Side-chain swaps in a minibinder against a glyoxalase-family protein

The target is a protein of the glyoxalase/bleomycin resistance/dioxygenase family from Aeromonadaceae, or possibly one domain of it. Its site joins two regions: a stretch of helix and loop rich in proline and aromatic residues, and a second loop with its neighbouring strands.

Target sequence: MFAFHHVTISVRELDTAEGFYRGLGFVPAYRWQDDEGQLQICHLRLGQALLELYCFRPVDDPELSAMPPWAHGFRLGLRHFALQVDDLDRALNALHGAGMLVDKPSPVKGQTCARYVFILDPDGNSVELLEGPLVEIQRPESDSLGR

Starting minibinder, 94 residues: GLEGMSQKELRRELLELMLELSDIYLKLTPENRQEIMRIMAEKIKERFGQDTSSIGSMMAFFRQALKSDPEELRKSIALYREMIPIAERILREQ

Predicted complex (target, then binder):
């Protein structure tokens, strides 16, 4: 039997990234580093969710954030994780007012949720914010895969 | 044209255009990538009424466009067909 435990993202600076994710409600739970500070790890919790931050030096390939928005899903690998909010407009207003967003994004209507949008952390990692619980998902034999 | 195409056929066409524009985009300088993004956001606002000035808004817009009905898919295809020559010209001139 398996249970979901965490996702990991890489960041340029732990303190900067931790500050961003604390603004989303994550709480620090653990830090580790090697003797020279070239390999650093941080764990953040949000309810039952665990987010792991790697800050490993040297930083490789900032060009990964250069992919155009329409091609985000074509690149193999982990793309993003998502956080559910009750009121997306209120959440975005709060994040914008706290200086966590460069520009306040405009949500789109979802097929499995009321609305959603992406935000970027300081390193360009994508976080999806979605409003409301997911609508029941039907089996994928149909021509519809809601989101 | 596009008039007789099913939703699946329109989605496939849109995907091919998205990949074509991406190939050009990846050859652009950072400054010209920003110019393409600005032009794209302007055209999305004009054609769809959607504000995509933030990258996150644009990402959400494009993901939702792939799931849209044939009318919206045709609008997205027209957008990319217009953007590709613009991006090609910018690439030639850099």
């Amino acid at each position: 039997m398996f249970a979901f435990h965490h996702v990991t993202i890489s960041v340029r600076e732990l303190d900067t990234a931790e500050g961003f994710y604390r603004g989303l409600g994550f709480v620090p739970a653990y830090r580790w580093q090697d003797d020279e500070g070239q390999l650093q790890i941080c764990h953040l919790r949000l309810g039952q969710a665990l987010l792991e931050l790697y800050c490993f030096r040297p930083v490789d390939d900032p060009e990964l954030s250069a992919m155009p928005p329409w091609a985000h899903g074509f690149r193999l690998g982990l793309r993003h994780f998502a956080l559910q909010v009750d009121d997306l407009d209120r959440a975005l207003n709060a994040l914008h007012g706290a200086g966590m967003l460069v520009d306040k994004p405009s949500p789109v209507k979802g097929q499995t949720c009321a609305r959603y949008v992406f935000i970027l952390d300081p390193d360009g990692n994508s976080v999806e914010l979605l409003e409301g619980p997911l609508v029941e998902i039907q089996r994928p034999e149909s021509d519809s895969l809601g989101r | 044209g596009l008039e007789g195409m099913s939703q699946k056929e329109l989605r496939r066409e849109l995907l091919e255009l998205m990949l074509e524009l991406s190939d050009i985009y990846l050859k652009l300088t950072p400054e010209n990538r920003q110019e393409i993004m600005r032009i794209m956001a302007e055209k999305i606002k004009e054609r769809f009424g959607q504000d995509t000035s933030s990258i996150g808004s644009m990402m959400a817009f494009f993901r939702q466009a792939l799931k849209s009905d044939p009318e919206e898919l045709r609008k997205s295809i027209a957008l990319y067909r217009e953007m590709i020559p613009i991006a090609e010209r910018i690439l030639r001139e850099q």

Every structure and effect on binding here comes from computation, not experiment. Binder helices 1, 2 and 4 meet the first region, around target Pro68, Pro69, Trp70 and Phe74. Helix 3 spans both regions, reaching target Val108, Tyr116 and Phe118. All swaps are in the binder, and each mutant is built on and compared with the baseline, the best design so far.

The first mutant has phenylalanine in place of Leu19, valine in place of Ser54, lysine in place of Met58 and tyrosine in place of Met59. On the target, the leucine touches Phe74, the serine Pro105 and both methionines Pro69, with the second also reaching His72 and Phe118. Predicted binding is reduced. No reliable bound arrangement emerges; added charge or bulk may disturb a nonpolar contact, but no single swap can be blamed.

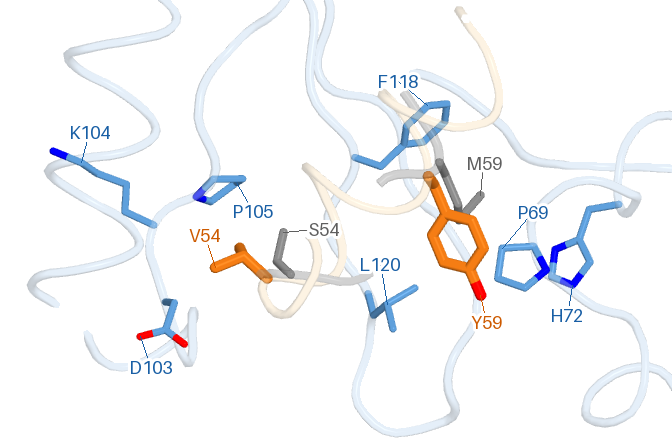
Tyrosine in place of Met59 and valine in place of Ser54, with target Pro69, His72, Pro105 and Phe118 (old side chains gray, new ones orange, target residues blue). In every panel, a dashed line is a polar contact in that particular model; the text follows the consensus of the predictions, so the two can differ.

On helix 2, asparagine in place of Arg33 replaces a side chain that forms a salt bridge with target Glu63. The result is a large predicted loss. The binder's placement becomes uncertain, and the short, neutral amide probably lacks the reach or charge to hold this edge of the site.

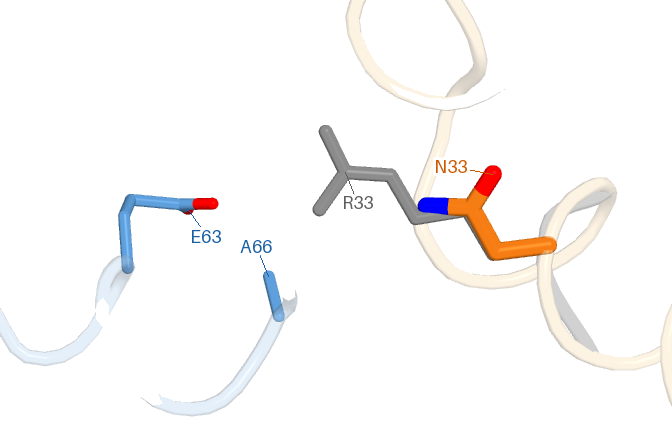
Asparagine in place of Arg33, overlaid on the baseline pose, with target Glu63 and Ala66.

Another mutant combines isoleucine in place of Arg33, valine in place of Ser54, tryptophan in place of Phe61 and aspartate in place of Gln64. The arginine and serine meet target Glu63 and Pro105, the phenylalanine grazes target Val108, and the glutamine contacts target Val108 and Tyr116. Predicted binding falls. Losing the salt bridge may contribute, though there is no dependable structure to show it.

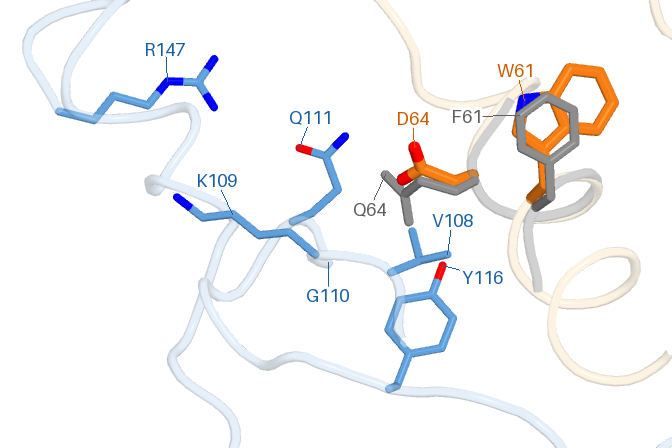
Aspartate in place of Gln64 and tryptophan in place of Phe61, with target Val108, Gln111 and Tyr116.

Tyrosine in place of Leu21 changes a helix 1 residue that rests against target Trp70. Predicted binding is greatly reduced. The complex cannot be modelled with confidence; plausibly the larger, rigid phenol ring does not fit beside the indole.

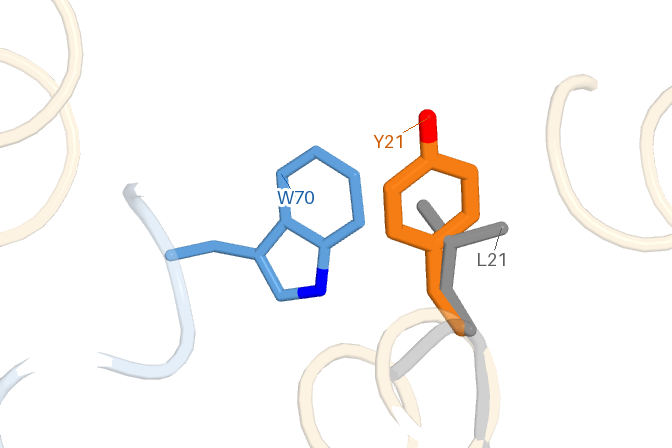
Tyrosine in place of Leu21, overlaid on the baseline pose, with target Trp70.

Glutamate in place of Gln64 alters a helix 3 residue that lies against target Val108 and Tyr116 and hydrogen-bonds to the latter. This brings a predicted gain, and the mutant becomes the baseline. Glutamate keeps those contacts, while binder Phe62 leaves target Pro69. The contacts alone do not explain the gain, though a carboxylate may accept a stronger hydrogen bond than an amide.

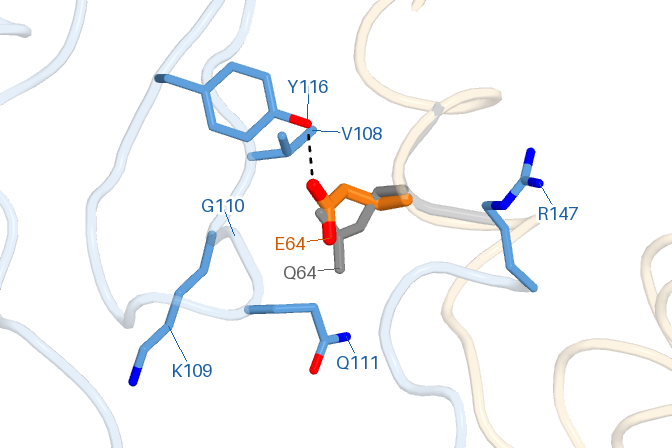
Glutamate in place of Gln64, with target Val108, Gly110 and Tyr116.

In the loop before helix 3, threonine in place of Ser54 adds a methyl group to a residue touching target Pro105. Predicted binding is essentially unchanged, and serine stays. Threonine also reaches target Asp103, but binder Met18 stops packing against target Trp70 and binder Ser57 loses its hydrogen bond to the backbone of target Ser106. These changes may cancel.

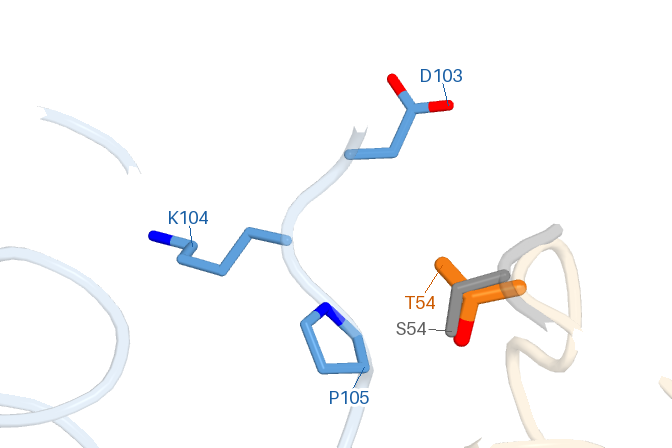
Threonine in place of Ser54, with target Asp103, Lys104 and Pro105.

The next mutant carries isoleucine in place of Met18, alanine in place of Arg33, arginine in place of Met59 and lysine in place of Glu64. Their target partners in this baseline are, in order, Trp70; Leu64; Pro69, His72 and Phe118; and Val108 and Tyr116. A large predicted loss follows, with no trustworthy pose. Burying a charge among rings and reversing another are both possible causes, as is shortening binder Arg33.

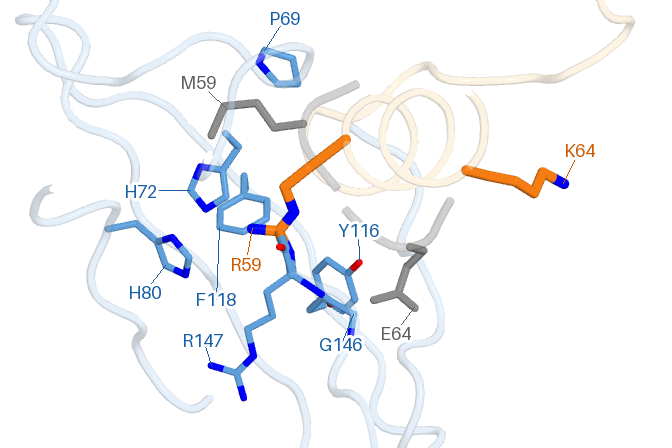
Arginine in place of Met59 and lysine in place of Glu64, with target Pro69, His72, Tyr116 and Phe118.

Aspartate in place of Met18 changes a helix 1 residue that both lies against target Trp70 and hydrogen-bonds to it through the binder backbone. Predicted binding is reduced. Aspartate touches target Trp70 and Phe74 but lacks the hydrogen bond. Among other shifts, binder Leu19 leaves target Phe74 and binder Asp23 gains a salt bridge with target Arg75. A carboxylate probably pays too much to shed water against these aromatic rings.

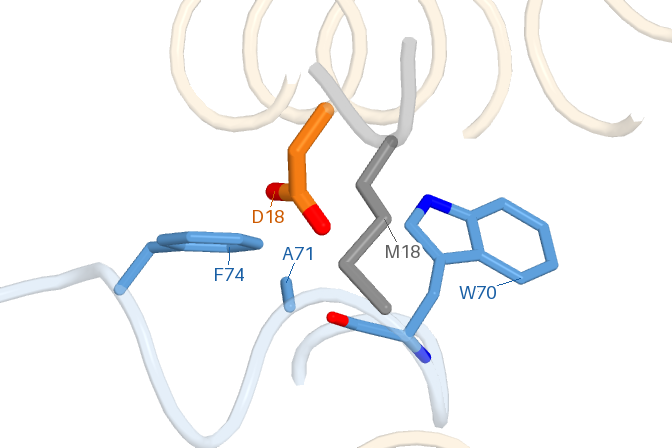
Aspartate in place of Met18, with target Trp70, Ala71 and Phe74.

Arginine in place of Glu64 reverses the charge beside target Val108 and Tyr116. The outcome is a predicted loss. Arginine still touches the valine but neither packs against the tyrosine nor hydrogen-bonds to it, suggesting that this position suits an acceptor of glutamate's length.

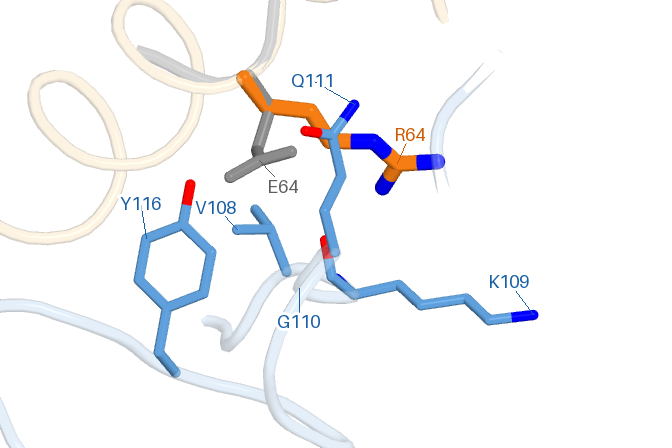
Arginine in place of Glu64, with target Val108, Gln111 and Tyr116.

On helix 4, phenylalanine in place of Tyr80 removes the hydroxyl from a ring touching target Trp70. Predicted binding is improved, and the swap joins the baseline. The ring keeps its contact and binder Met58 now also meets target Trp70, although binder Gln50 and Ser57 give up contacts with the target's second loop. A wholly nonpolar ring may allow snugger packing around the indole.

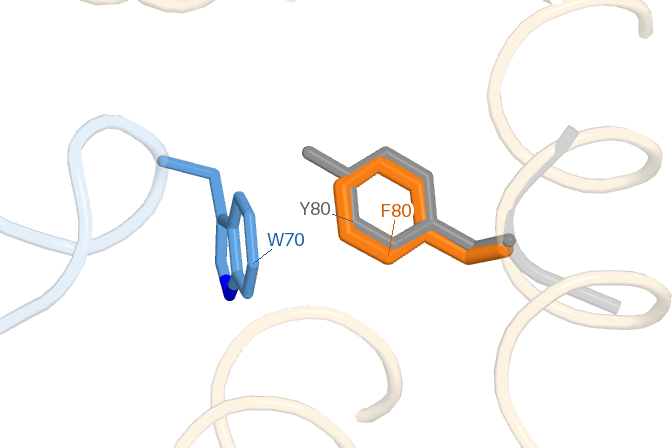
Phenylalanine in place of Tyr80, with target Trp70.

Valine in place of Leu21 comes together with glutamate in place of Arg33, aspartate in place of Met37 and valine in place of Phe62. The leucine and phenylalanine touch target Trp70, the methionine touches target Pro69, and the arginine hydrogen-bonds to the backbone of target Leu64. Predicted binding drops sharply. The bound geometry is uncertain, but smaller side chains could leave gaps around the indole, and acids seem poor partners for a proline or a backbone carbonyl.

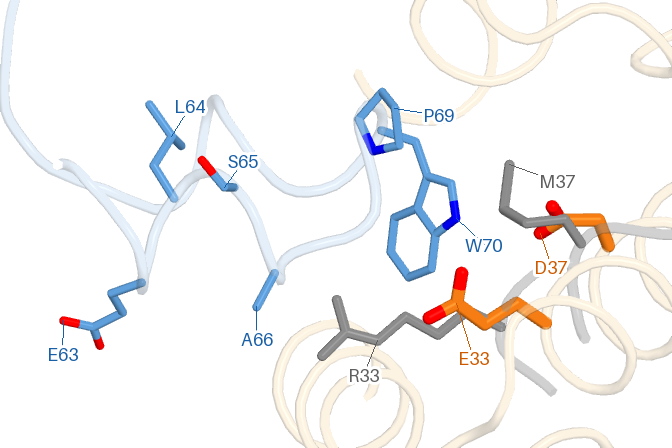
Glutamate in place of Arg33 and aspartate in place of Met37, with target Glu63, Leu64 and Pro69.

Glutamate in place of Arg63 changes a helix 3 residue that contacts target Tyr116 and Phe118, hydrogen-bonds to that tyrosine and forms a salt bridge with target Glu128. Predicted binding stays about level, so the baseline keeps arginine. Of those contacts, glutamate retains only the packing against the tyrosine. The arginine's polar bonds may be worth little more than the interactions with water they replace.

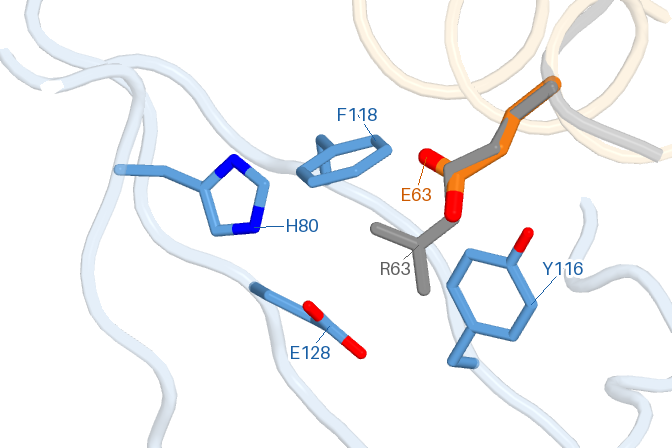
Glutamate in place of Arg63, with target Tyr116, Phe118 and Glu128.

A further mutant has valine in place of Met58 and isoleucine in place of each of Phe62, Arg63 and Phe80. The methionine and both phenylalanines touch target Trp70, the methionine also meets target Pro69, and the arginine engages target Tyr116, Phe118 and Glu128. The predicted loss is large. Binder positions 58 and 80 no longer reach the indole, and position 63 keeps only target Phe118. Thinner packing around the tryptophan is a likely cause, though the swaps cannot be separated.

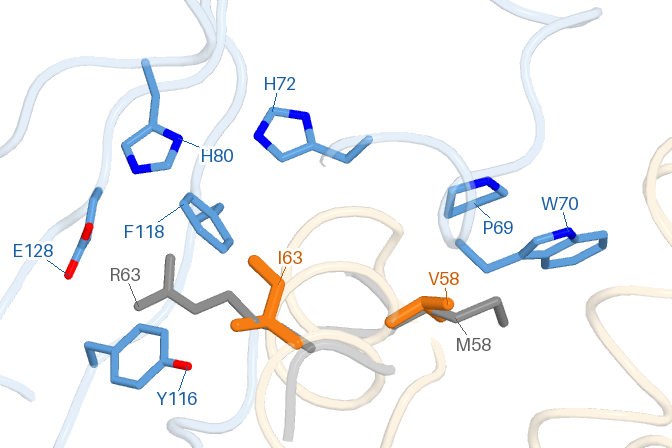
Isoleucine in place of Arg63 and valine in place of Met58, with target Pro69, Trp70, Tyr116 and Phe118.

Isoleucine in place of Tyr25 replaces a helix 1 ring lying against target Pro68 and Trp70. Predicted binding is reduced. Isoleucine touches both, but binder Leu26, Pro30 and Arg33 lose contacts with target Leu64 and Ser65. A broad aromatic face probably covers the proline better and helps seat the neighbouring residues.

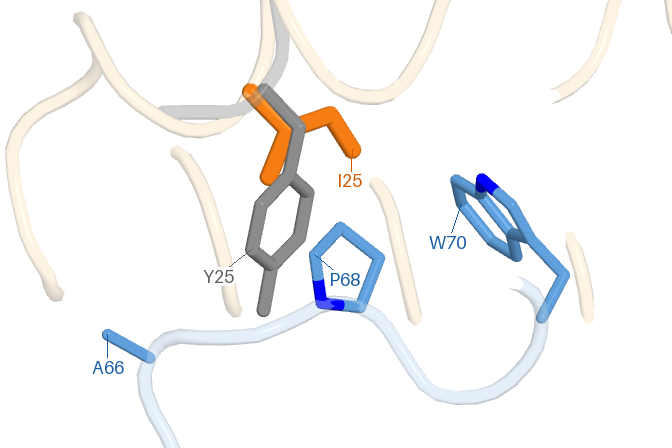
Isoleucine in place of Tyr25, with target Ala66, Pro68 and Trp70.

The following mutant has alanine in place of Ser22, tryptophan in place of Tyr25, leucine in place of Met37 and glutamate in place of Arg63. On the target, the serine touches Pro68 and hydrogen-bonds to Trp70, the tyrosine touches both, the methionine meets Pro69, and the arginine meets Tyr116, Phe118 and Glu128. Together they give a predicted gain, and all four enter the baseline. Binder Trp25 keeps the old contacts, adds target Met67 and hydrogen-bonds to the backbone of target Ala66. The alanine and leucine stay on their prolines, though the serine's hydrogen bond is gone, and the glutamate touches only target Tyr116. Nearby, binder Ile36 now reaches target Trp70. The larger ring is a plausible contributor, but no mutant isolates it.

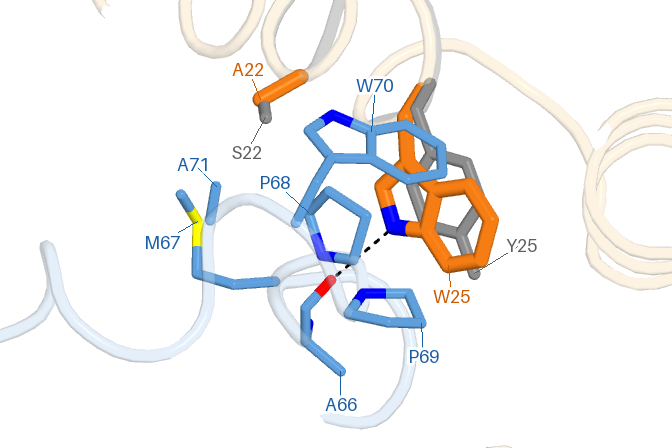
Tryptophan in place of Tyr25 and alanine in place of Ser22, with target Ala66, Met67, Pro68 and Trp70.

Isoleucine in place of Met59 alters the helix 3 residue set among target Pro69, His72 and Phe118. Predicted binding is much reduced. The same partners remain, so the contacts do not explain the loss; an unbranched, flexible chain may fit this space more closely.

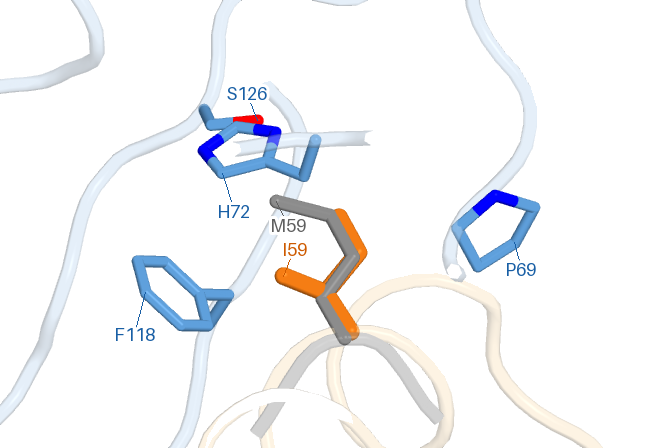
Isoleucine in place of Met59, with target Pro69, His72 and Phe118.

On helix 2, tryptophan in place of Met40 enlarges a neighbour of target Trp70. There is a predicted loss. That contact persists and others appear elsewhere, leaving the cause unclear, although the rigid ring may crowd its surroundings.

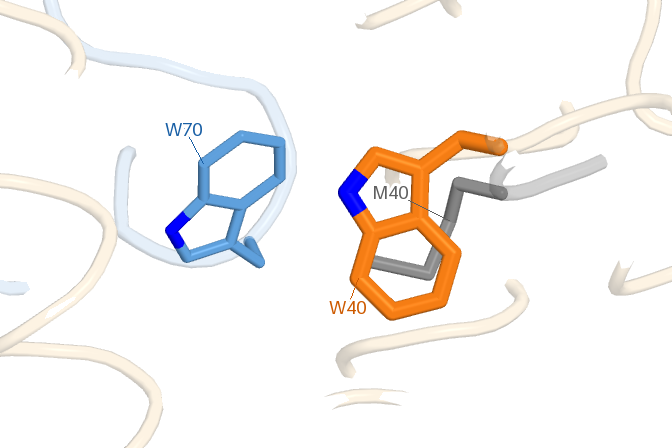
Tryptophan in place of Met40, with target Trp70.

Tryptophan in place of Leu37 changes the helix 2 contact with target Pro69. Predicted binding declines. The new ring finds no lasting partner on the target, probably because it is too bulky for a spot that accepts leucine or methionine.

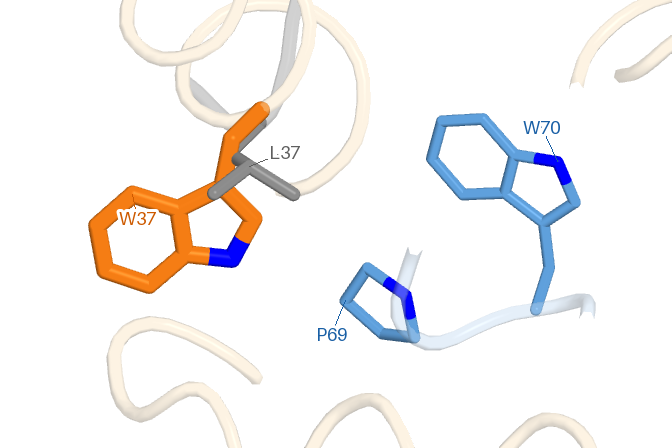
Tryptophan in place of Leu37, with target Pro69 and Trp70.

The best design overall has alanine in place of Ser22, tryptophan in place of Tyr25, leucine in place of Met37, glutamate in place of both Arg63 and Gln64, and phenylalanine in place of Tyr80. Its predicted binding is greatly improved over the start, and its interface is modelled with confidence.

Final sequence: GLEGMSQKELRRELLELMLELADIWLKLTPENRQEILRIMAEKIKERFGQDTSSIGSMMAFFEEALKSDPEELRKSIALFREMIPIAERILREQ

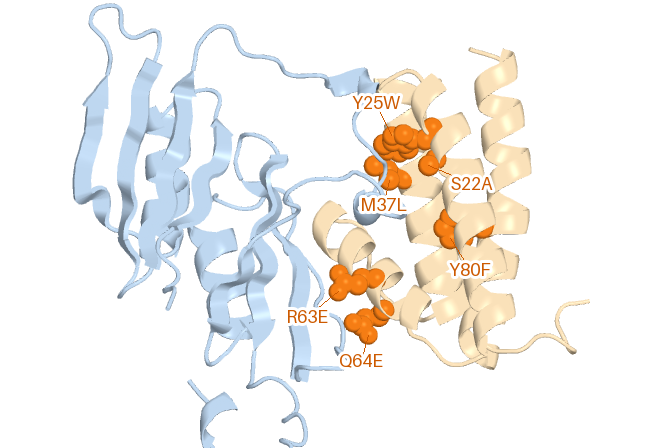
The whole final complex, with the target pale blue, the binder pale orange and the side chains that differ from the start as orange spheres.

The predictions favor a binder that surrounds target Trp70 and the adjacent prolines with closely fitted nonpolar side chains. On the binder, that means methionine at 18 and 40, leucine at 21, a medium-sized nonpolar residue at 37, phenylalanine at 80 and an aromatic ring at 25, which is tryptophan in the best combination. They also favor methionine at binder position 59 against target Pro69, His72 and Phe118, arginine at 33 reaching toward target Glu63 and Leu64, and glutamate at 64 hydrogen-bonded to target Tyr116. Binder position 54 tolerates serine or threonine, and 63 arginine or glutamate. The predictions argue against giving the binder bulky rings at 21, 37 or 40, aspartate at 18, isoleucine at 25 or 59, a short side chain at 33 or a positive charge at 64.